Designing a minibinder against a Fic protein

The target was the bacterial filamentation induced by cAMP protein, Fic, with this sequence: MHLLNGIRGDNPDWYLWIKFFLECCERMTSKLIEKMKNAEQLAKECLSKCRLDTEKKVWMYTFQKTYCKVSDFDSSIGSTITVRKALNSLSDKGLLFVDKEVKRNRIYRNYDLLRILQN

The minibinder started from this sequence: MSMKKAIKKFLKQLKFLSKPPGKSFKRQFKYLSFPSKGKYFLELKKKVEEFKEAVRILKKEIEDGKFDEFLKEFKKELKKL

Predicted structure:
């Protein structure tokens, strides 16, 4: 059977491209949904490990800015001292990671979220 | 959902997902708020799931031999943008 029988109407190049594009959209959407589910579950993990409102607010902020330092936080979340204590508490709980040898301008990282987003 | 509705949904959600705050997963989480504000994350999740369903329907209709009908409706909807 020759090439004309394989044509899907008058637009064979469009047919193959649209099919491929929709398959790519489907695969990317499925990956995004899985990432959102995993990120939502990670976000909720704080609820089981934290009781302080400041800790919860700081934790949720790291979902907006995964690399953060004390100075990144608005005063409405808490004082510099309160935010620093919350960041260190979350790090002690294994929710954030920090280089403990750095004494000034510590950068706290939500590595679990980064891992979800990069995969 | 009909193919026509699926095309409309596909184009609407594609525009939404590809623009602000569309390219970074991190930007999409800027609407996530704890605890009473989590609805924005759920709304985003719902829109992404609606997009996935629209894609699934369109893929099935094309596989069922309706590509010419799809392309005609798709071009019509594109002119509205």

Every structure and change in binding described here was predicted by computation, not measured.

We began with the binder carrying F25Y, F34M and D68Y, which was predicted to underperform the starting design, our first baseline. Binder Phe25, in helix 2, had rested against target Leu32, Lys35 and Leu117, while the other two positions only grazed the target. A hydroxyl may have suited that greasy patch poorly, but the mutant could not be placed reliably.

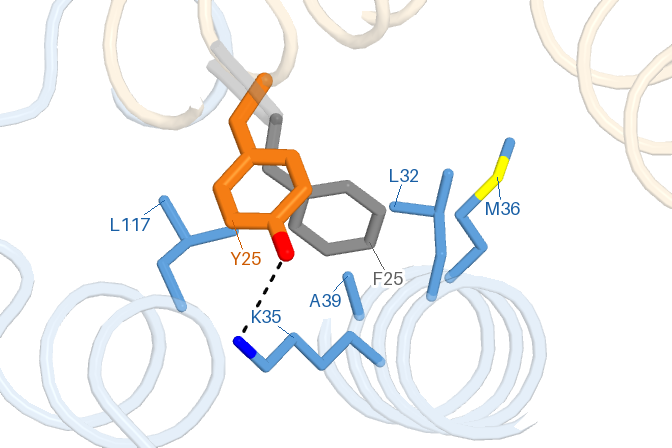
F25Y near target Leu32, Lys35 and Leu117, with the old side chain gray, the new one orange and target residues blue. Each close-up shows one of several predicted models, with close polar atoms joined by dashes; the text counts only contacts that most of the models share.

Carrying F10Y and K30R, the binder was predicted to bind worse than the baseline. In helix 1, its Tyr10 kept target Phe21 and Leu22 but lost Cys25, and its Arg30 gave up the lysine's contact with target Gln64. The binder also shifted, and either loss could have mattered.

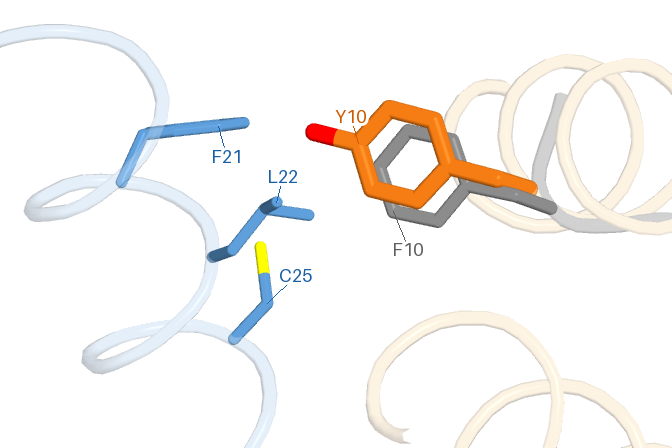
F10Y beside target Phe21, Leu22 and Cys25.

Once F34Y, K52R and R56P were introduced, the design became a far weaker binder in the prediction, with no dependable placement. Binder Lys52 had hydrogen-bonded to target Ser30, whereas binder Arg56 had no steady partner. Proline lacks the backbone hydrogen a helix needs, so it may have disrupted helix 3, which supplied much of the interface.

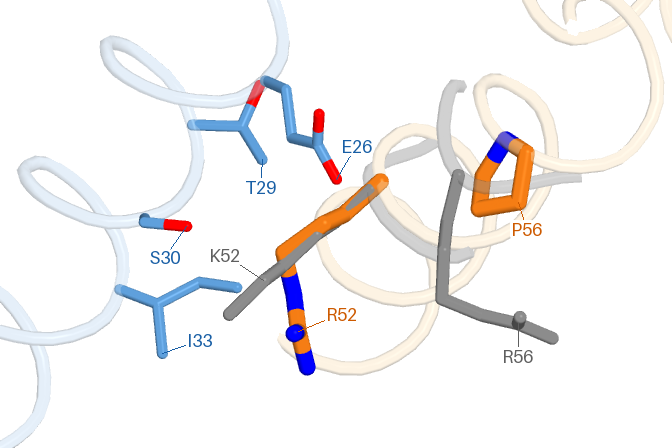
K52R and R56P with target Glu26, Thr29, Ser30 and Ile33.

For L44M with F70A, the computed verdict was strongly detrimental. Binder Leu44 had leaned on target Met36, and binder Phe70, in helix 4, on target Ile18. Alanine probably removed useful hydrophobic contact, but no reliable complex emerged, and the two effects could not be separated.

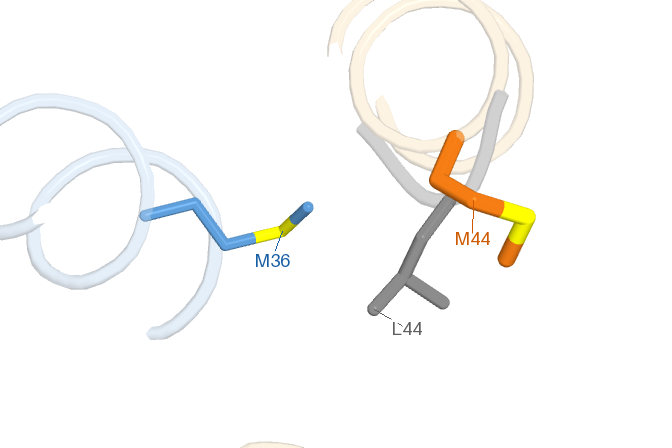
L44M next to target Met36.

Predicted binding with F25R, Q28E and F70Y worsened sharply, leaving the binder's position uncertain. Two charges had entered helix 2 near target Leu32, and a hydroxyl had joined the ring that faced target Ile18. Burying polar groups against such nonpolar side chains was plausibly costly.

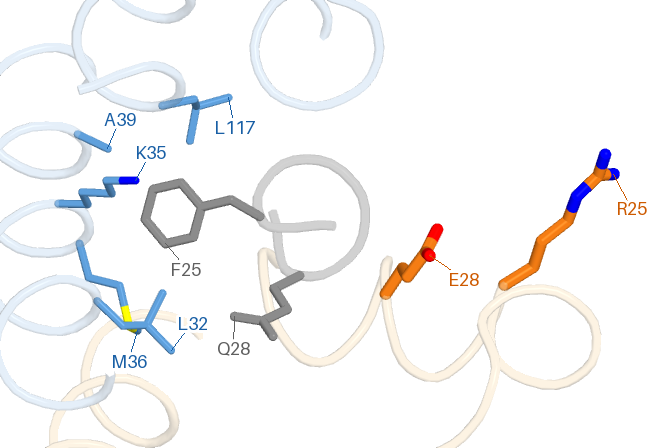
F25R and Q28E, laid onto the earlier design's pose, with target Leu32, Lys35, Met36 and Leu117.

Next came the mutant carrying F41L, K52R and K75L, which was predicted to match the baseline. Binder Leu41 kept target Glu40 but lost Met36. Binder Arg52 stayed against target Thr29 and Ile33 without the hydrogen bond to Ser30, and position 75 remained out of contact. These losses seemed tolerable, and the starting design stayed the baseline.

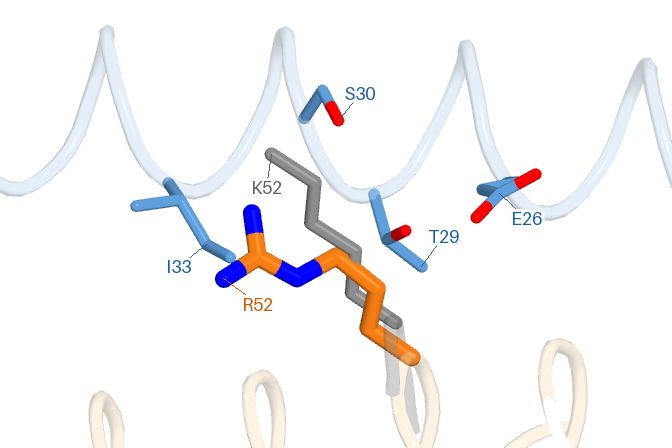
K52R among target Glu26, Thr29, Ser30 and Ile33.

Carrying F34E and F41Y, the binder was expected to bind like the baseline. Its Tyr41 preserved the packing against target Met36 and Glu40 and added a hydrogen bond to Glu40, while loop position 34 lost a faint contact with target Met60. The extra bond brought no net gain, and neither mutation was kept.

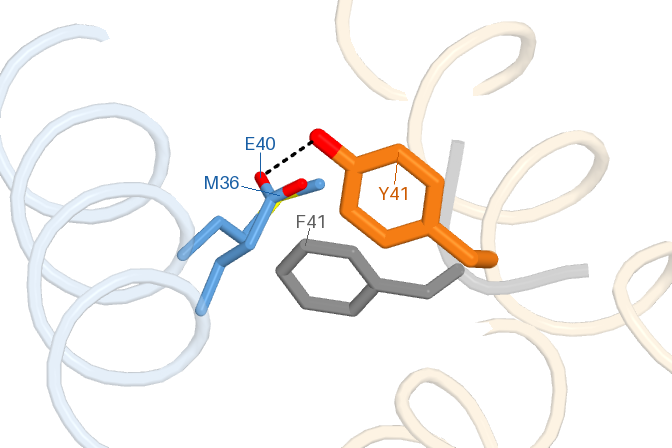
F41Y with target Met36 and Glu40.

Once V48L and K52R were introduced, the design became a tighter predicted binder. In helix 3, Leu48 kept target Leu32 and Ile33 and exchanged Met36 for Thr29. Binder Arg52 retained the hydrogen bond to target Ser30, and binder Arg56 gained a salt bridge to target Glu26. The longer leucine may have fitted this surface better, although it was never tested alone. This mutant became the baseline.

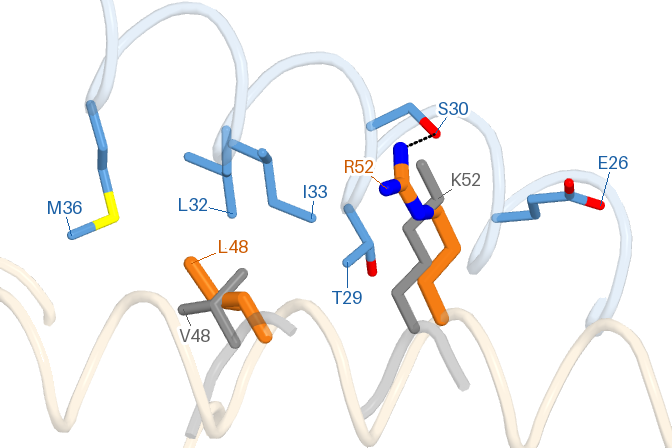
V48L and K52R facing target Glu26, Thr29, Ser30, Leu32, Ile33 and Met36.

The computed verdict on L32I with L58E was detrimental. The binder shifted, bringing its Ile32 onto target Leu117, while its Phe10 lost target Leu22 and its Leu14 lost target Phe21. Binder Glu58 also put a charge near target Leu22. New contacts formed elsewhere, but apparently did not compensate.

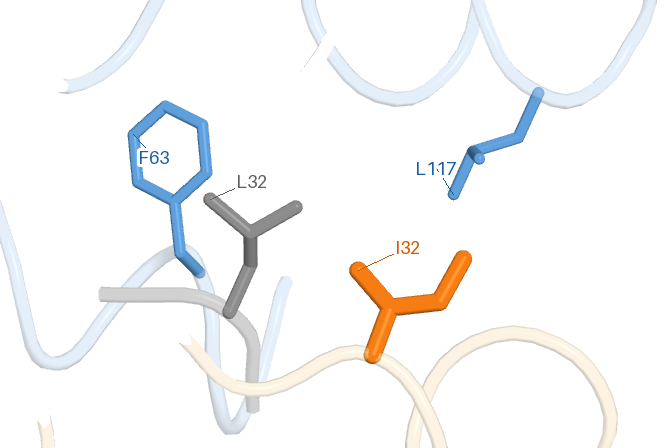
L32I near target Phe63 and Leu117, with the old binder laid onto the new pose.

Modelled binding with L32K and F67K worsened greatly. Binder Phe67, in helix 4, had nestled against target Trp14, Tyr15 and Ile18, but lysine kept only Tyr15. Binder Lys32 found no steady partner, and the binder moved. Both lysines were probably poor matches for hydrophobic surroundings.

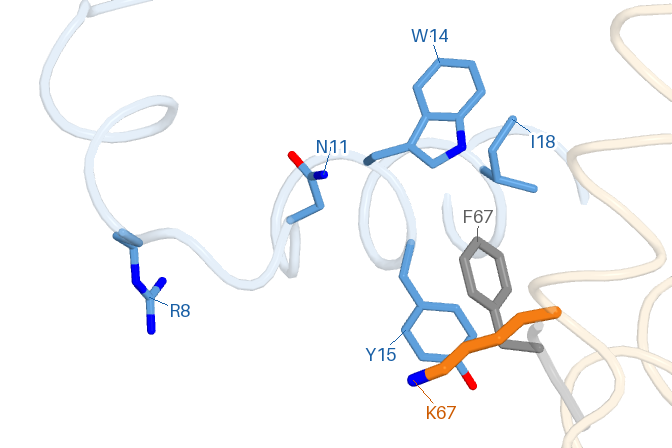
F67K beside target Trp14, Tyr15 and Ile18.

Then came the binder carrying K26I, L32N and F51H, which matched the baseline in predicted binding and was not kept. Its Ile26 gained target Leu117, its Asn32 only brushed the target, and its His51 held target Thr29 but lost Cys25. Gains and losses may have cancelled.

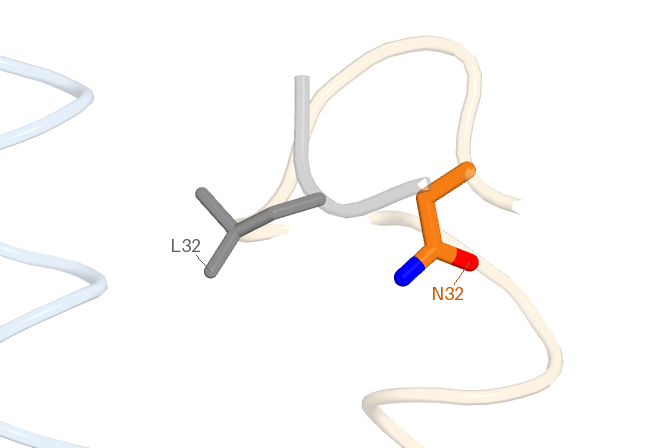
L32N, with the old binder laid onto the new pose and no target residue close enough to draw.

Carrying L14A and L58Y, the binder was predicted to bind worse than the baseline. Its Leu14 had pressed against target Phe21, which alanine scarcely reached, and its Phe10 lost target Phe21 and Cys25. Binder Tyr58 made fuller contact with target Leu22, but that seemingly did not offset the disturbance along helix 1.

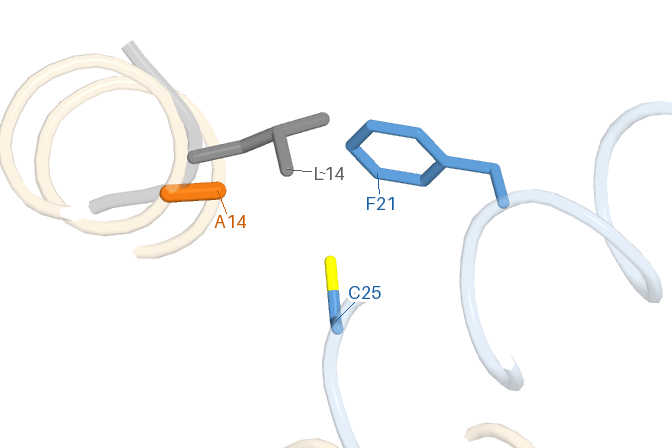
L14A near target Phe21 and Cys25, with the old binder laid onto the new pose.

Once K23F, Y31I and G38Y were introduced, the modelled binding became tighter. Binder Phe23, in a loop, now lay against target Leu32 and Met36, and binder Tyr38, in helix 3, met target Glu40 with both packing and a hydrogen bond. Neither position had a steady contact before, and position 31 still had none. Widening the interface was the likely benefit, and all three mutations entered the baseline.

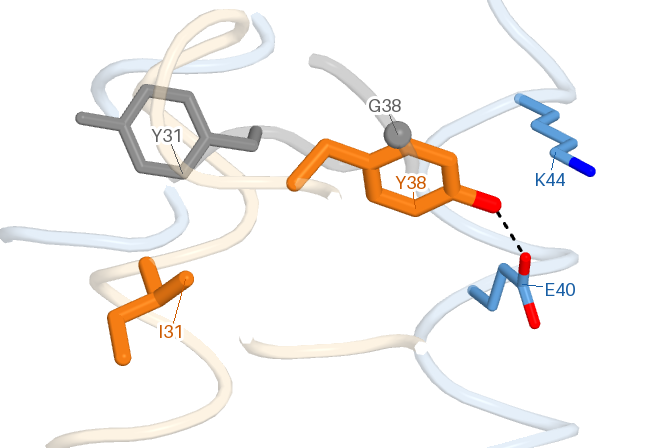
G38Y and Y31I with target Glu40 and Lys44.

For L42Q, V55A and D68S, the computed verdict was inconsequential, so the baseline stood. Binder Ala55 only skimmed target Leu22, Cys25 and Glu26, where valine had packed, but binder Leu58 closed in on Leu22. Position 42 stayed marginal, and Ser68 removed a negative charge near target Asp10, perhaps offsetting some lost packing.

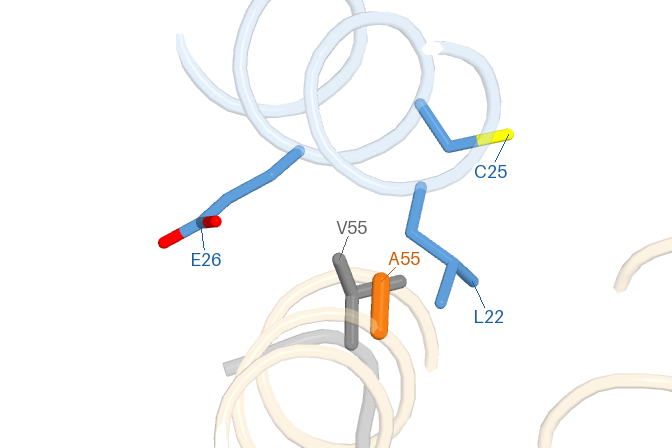
V55A opposite target Leu22, Cys25 and Glu26.

Predicted binding with I62A and F67I held, and the baseline was unchanged. Both new side chains touched target Tyr15, although binder position 67 lost target Asn11, Trp14 and Ile18. New packing elsewhere, including binder Phe25 against target Leu117, may have compensated.

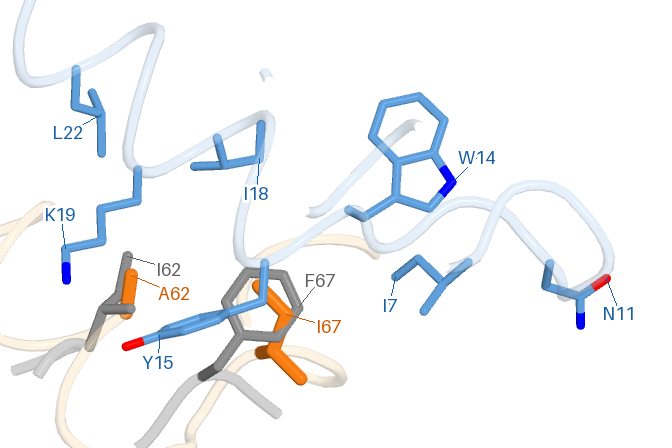
F67I and I62A near target Asn11, Trp14, Tyr15 and Ile18.

The next mutant carried L14H and I62F, and was predicted to underperform the baseline. Binder Phe62 reached beyond target Tyr15 to Ile18, Lys19 and Leu22, and binder His14 still met target Phe21, so the extent of packing did not explain the result. Histidine's polarity may have been costly, as may the lost salt bridge between binder Lys59 and target Glu23.

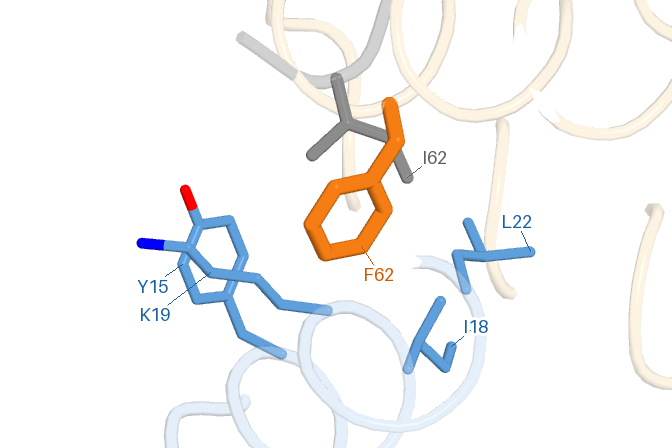
I62F among target Tyr15, Ile18, Lys19 and Leu22.

Carrying Q28A and F29V, the binder was predicted to bind better than the baseline. Its Phe29 had contacted target Ala39, Leu113, Ile116 and Leu117, whereas valine met Phe63 and Leu113. Binder Phe25 left target Leu32 and gained Met36, Ile116 and Leu117, while position 28 stayed peripheral. Smaller side chains may have let helix 2 settle more comfortably, and both mutations were carried forward.

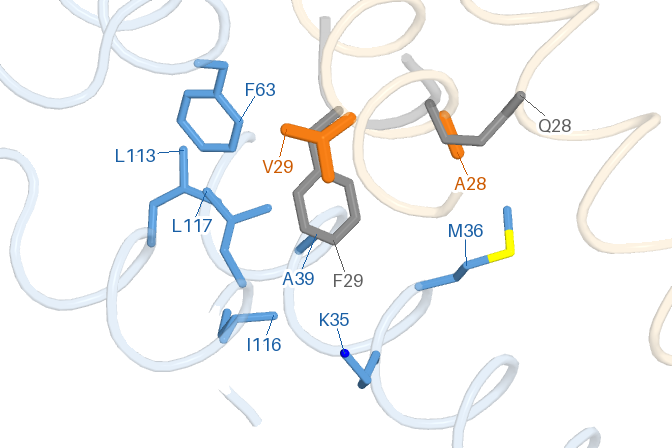
F29V and Q28A with target Met36, Ala39, Phe63, Leu113, Ile116 and Leu117.

Once L42I, K45Y and F67L were introduced, the design became a weaker predicted binder. Its Tyr45 gained packing against target Ile33 and Lys37 but gave up the salt bridge to Glu40. Its Leu67 lost target Trp14 and Ile18, while position 42 changed little. Isoleucine at 67 had shed similar contacts without a net penalty, which cast some suspicion on the missing salt bridge.

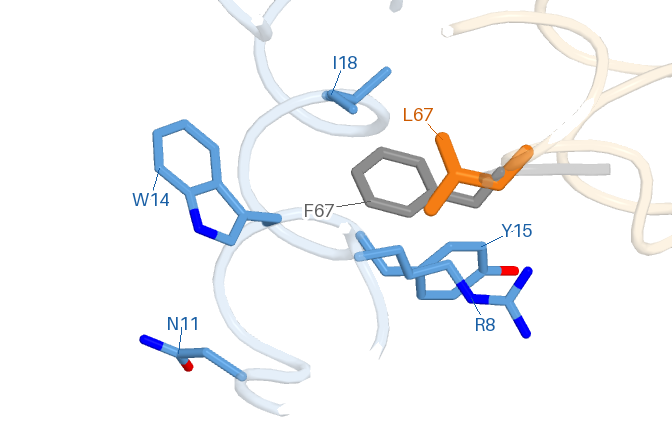
F67L beside target Trp14, Tyr15 and Ile18.

The computed verdict on F25A with D68E was neutral, and neither was kept. Binder Ala25 retained only target Lys35, and binder Glu68 had no steady partner. However, binder Ala28 picked up target Met36, and binder Val29 gained target Ala39 and Leu117, so neighbors may have covered for the missing ring.

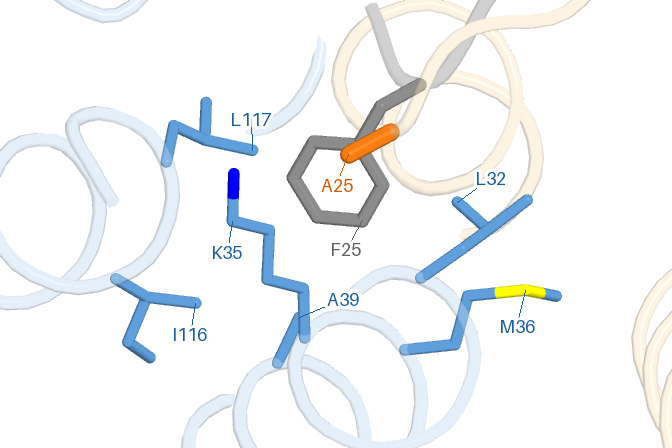
F25A near target Lys35, Met36, Ala39, Ile116 and Leu117.

The best design overall thus combined V48L, K52R, K23F, Y31I, G38Y, Q28A and F29V. It was predicted to bind far better than the start, with a confidently modelled interface, and had this sequence: MSMKKAIKKFLKQLKFLSKPPGFSFKRAVKILSFPSKYKYFLELKKKLEEFREAVRILKKEIEDGKFDEFLKEFKKELKKL

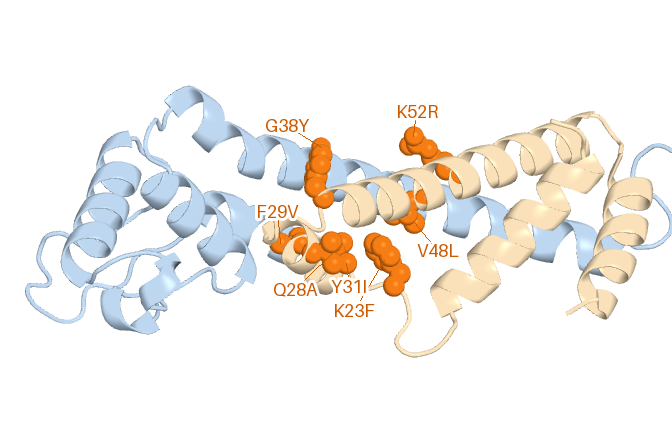
The whole final complex, with the target pale blue, the binder pale orange and side chains that differ from the start as orange spheres.

So what did this target want? The predictions favored a long hydrophobic face with polar partners alongside. On binder helix 3, that meant nonpolar Phe41, Leu48, Phe51 and Val55 along the target stretch from Leu22 to Met36. Beside them, binder Tyr38 and Arg52 hydrogen-bonded to target Glu40 and Ser30, and positive side chains at binder positions 45, 56 and 59 paired with the target's glutamates. Binder Phe10 covered target Phe21 and Leu22, and binder Phe67 and Phe70 covered the patch of target Trp14, Tyr15 and Ile18. Around helix 2, the favored combination was an aromatic ring at loop position 23 with small side chains at 28 and 29, a setting in which Phe25 appeared replaceable by alanine.

The predictions generally disfavored mutants that put proline in helix 3, placed charged or more polar groups against the hydrophobic patches, or cut binder Leu14 or Phe70 down to alanine. Because mutations always came in groups, these preferences remained inferences. Added contact alone did not ensure better predicted binding, which seemed to depend on the size and chemistry of each side chain suiting its place.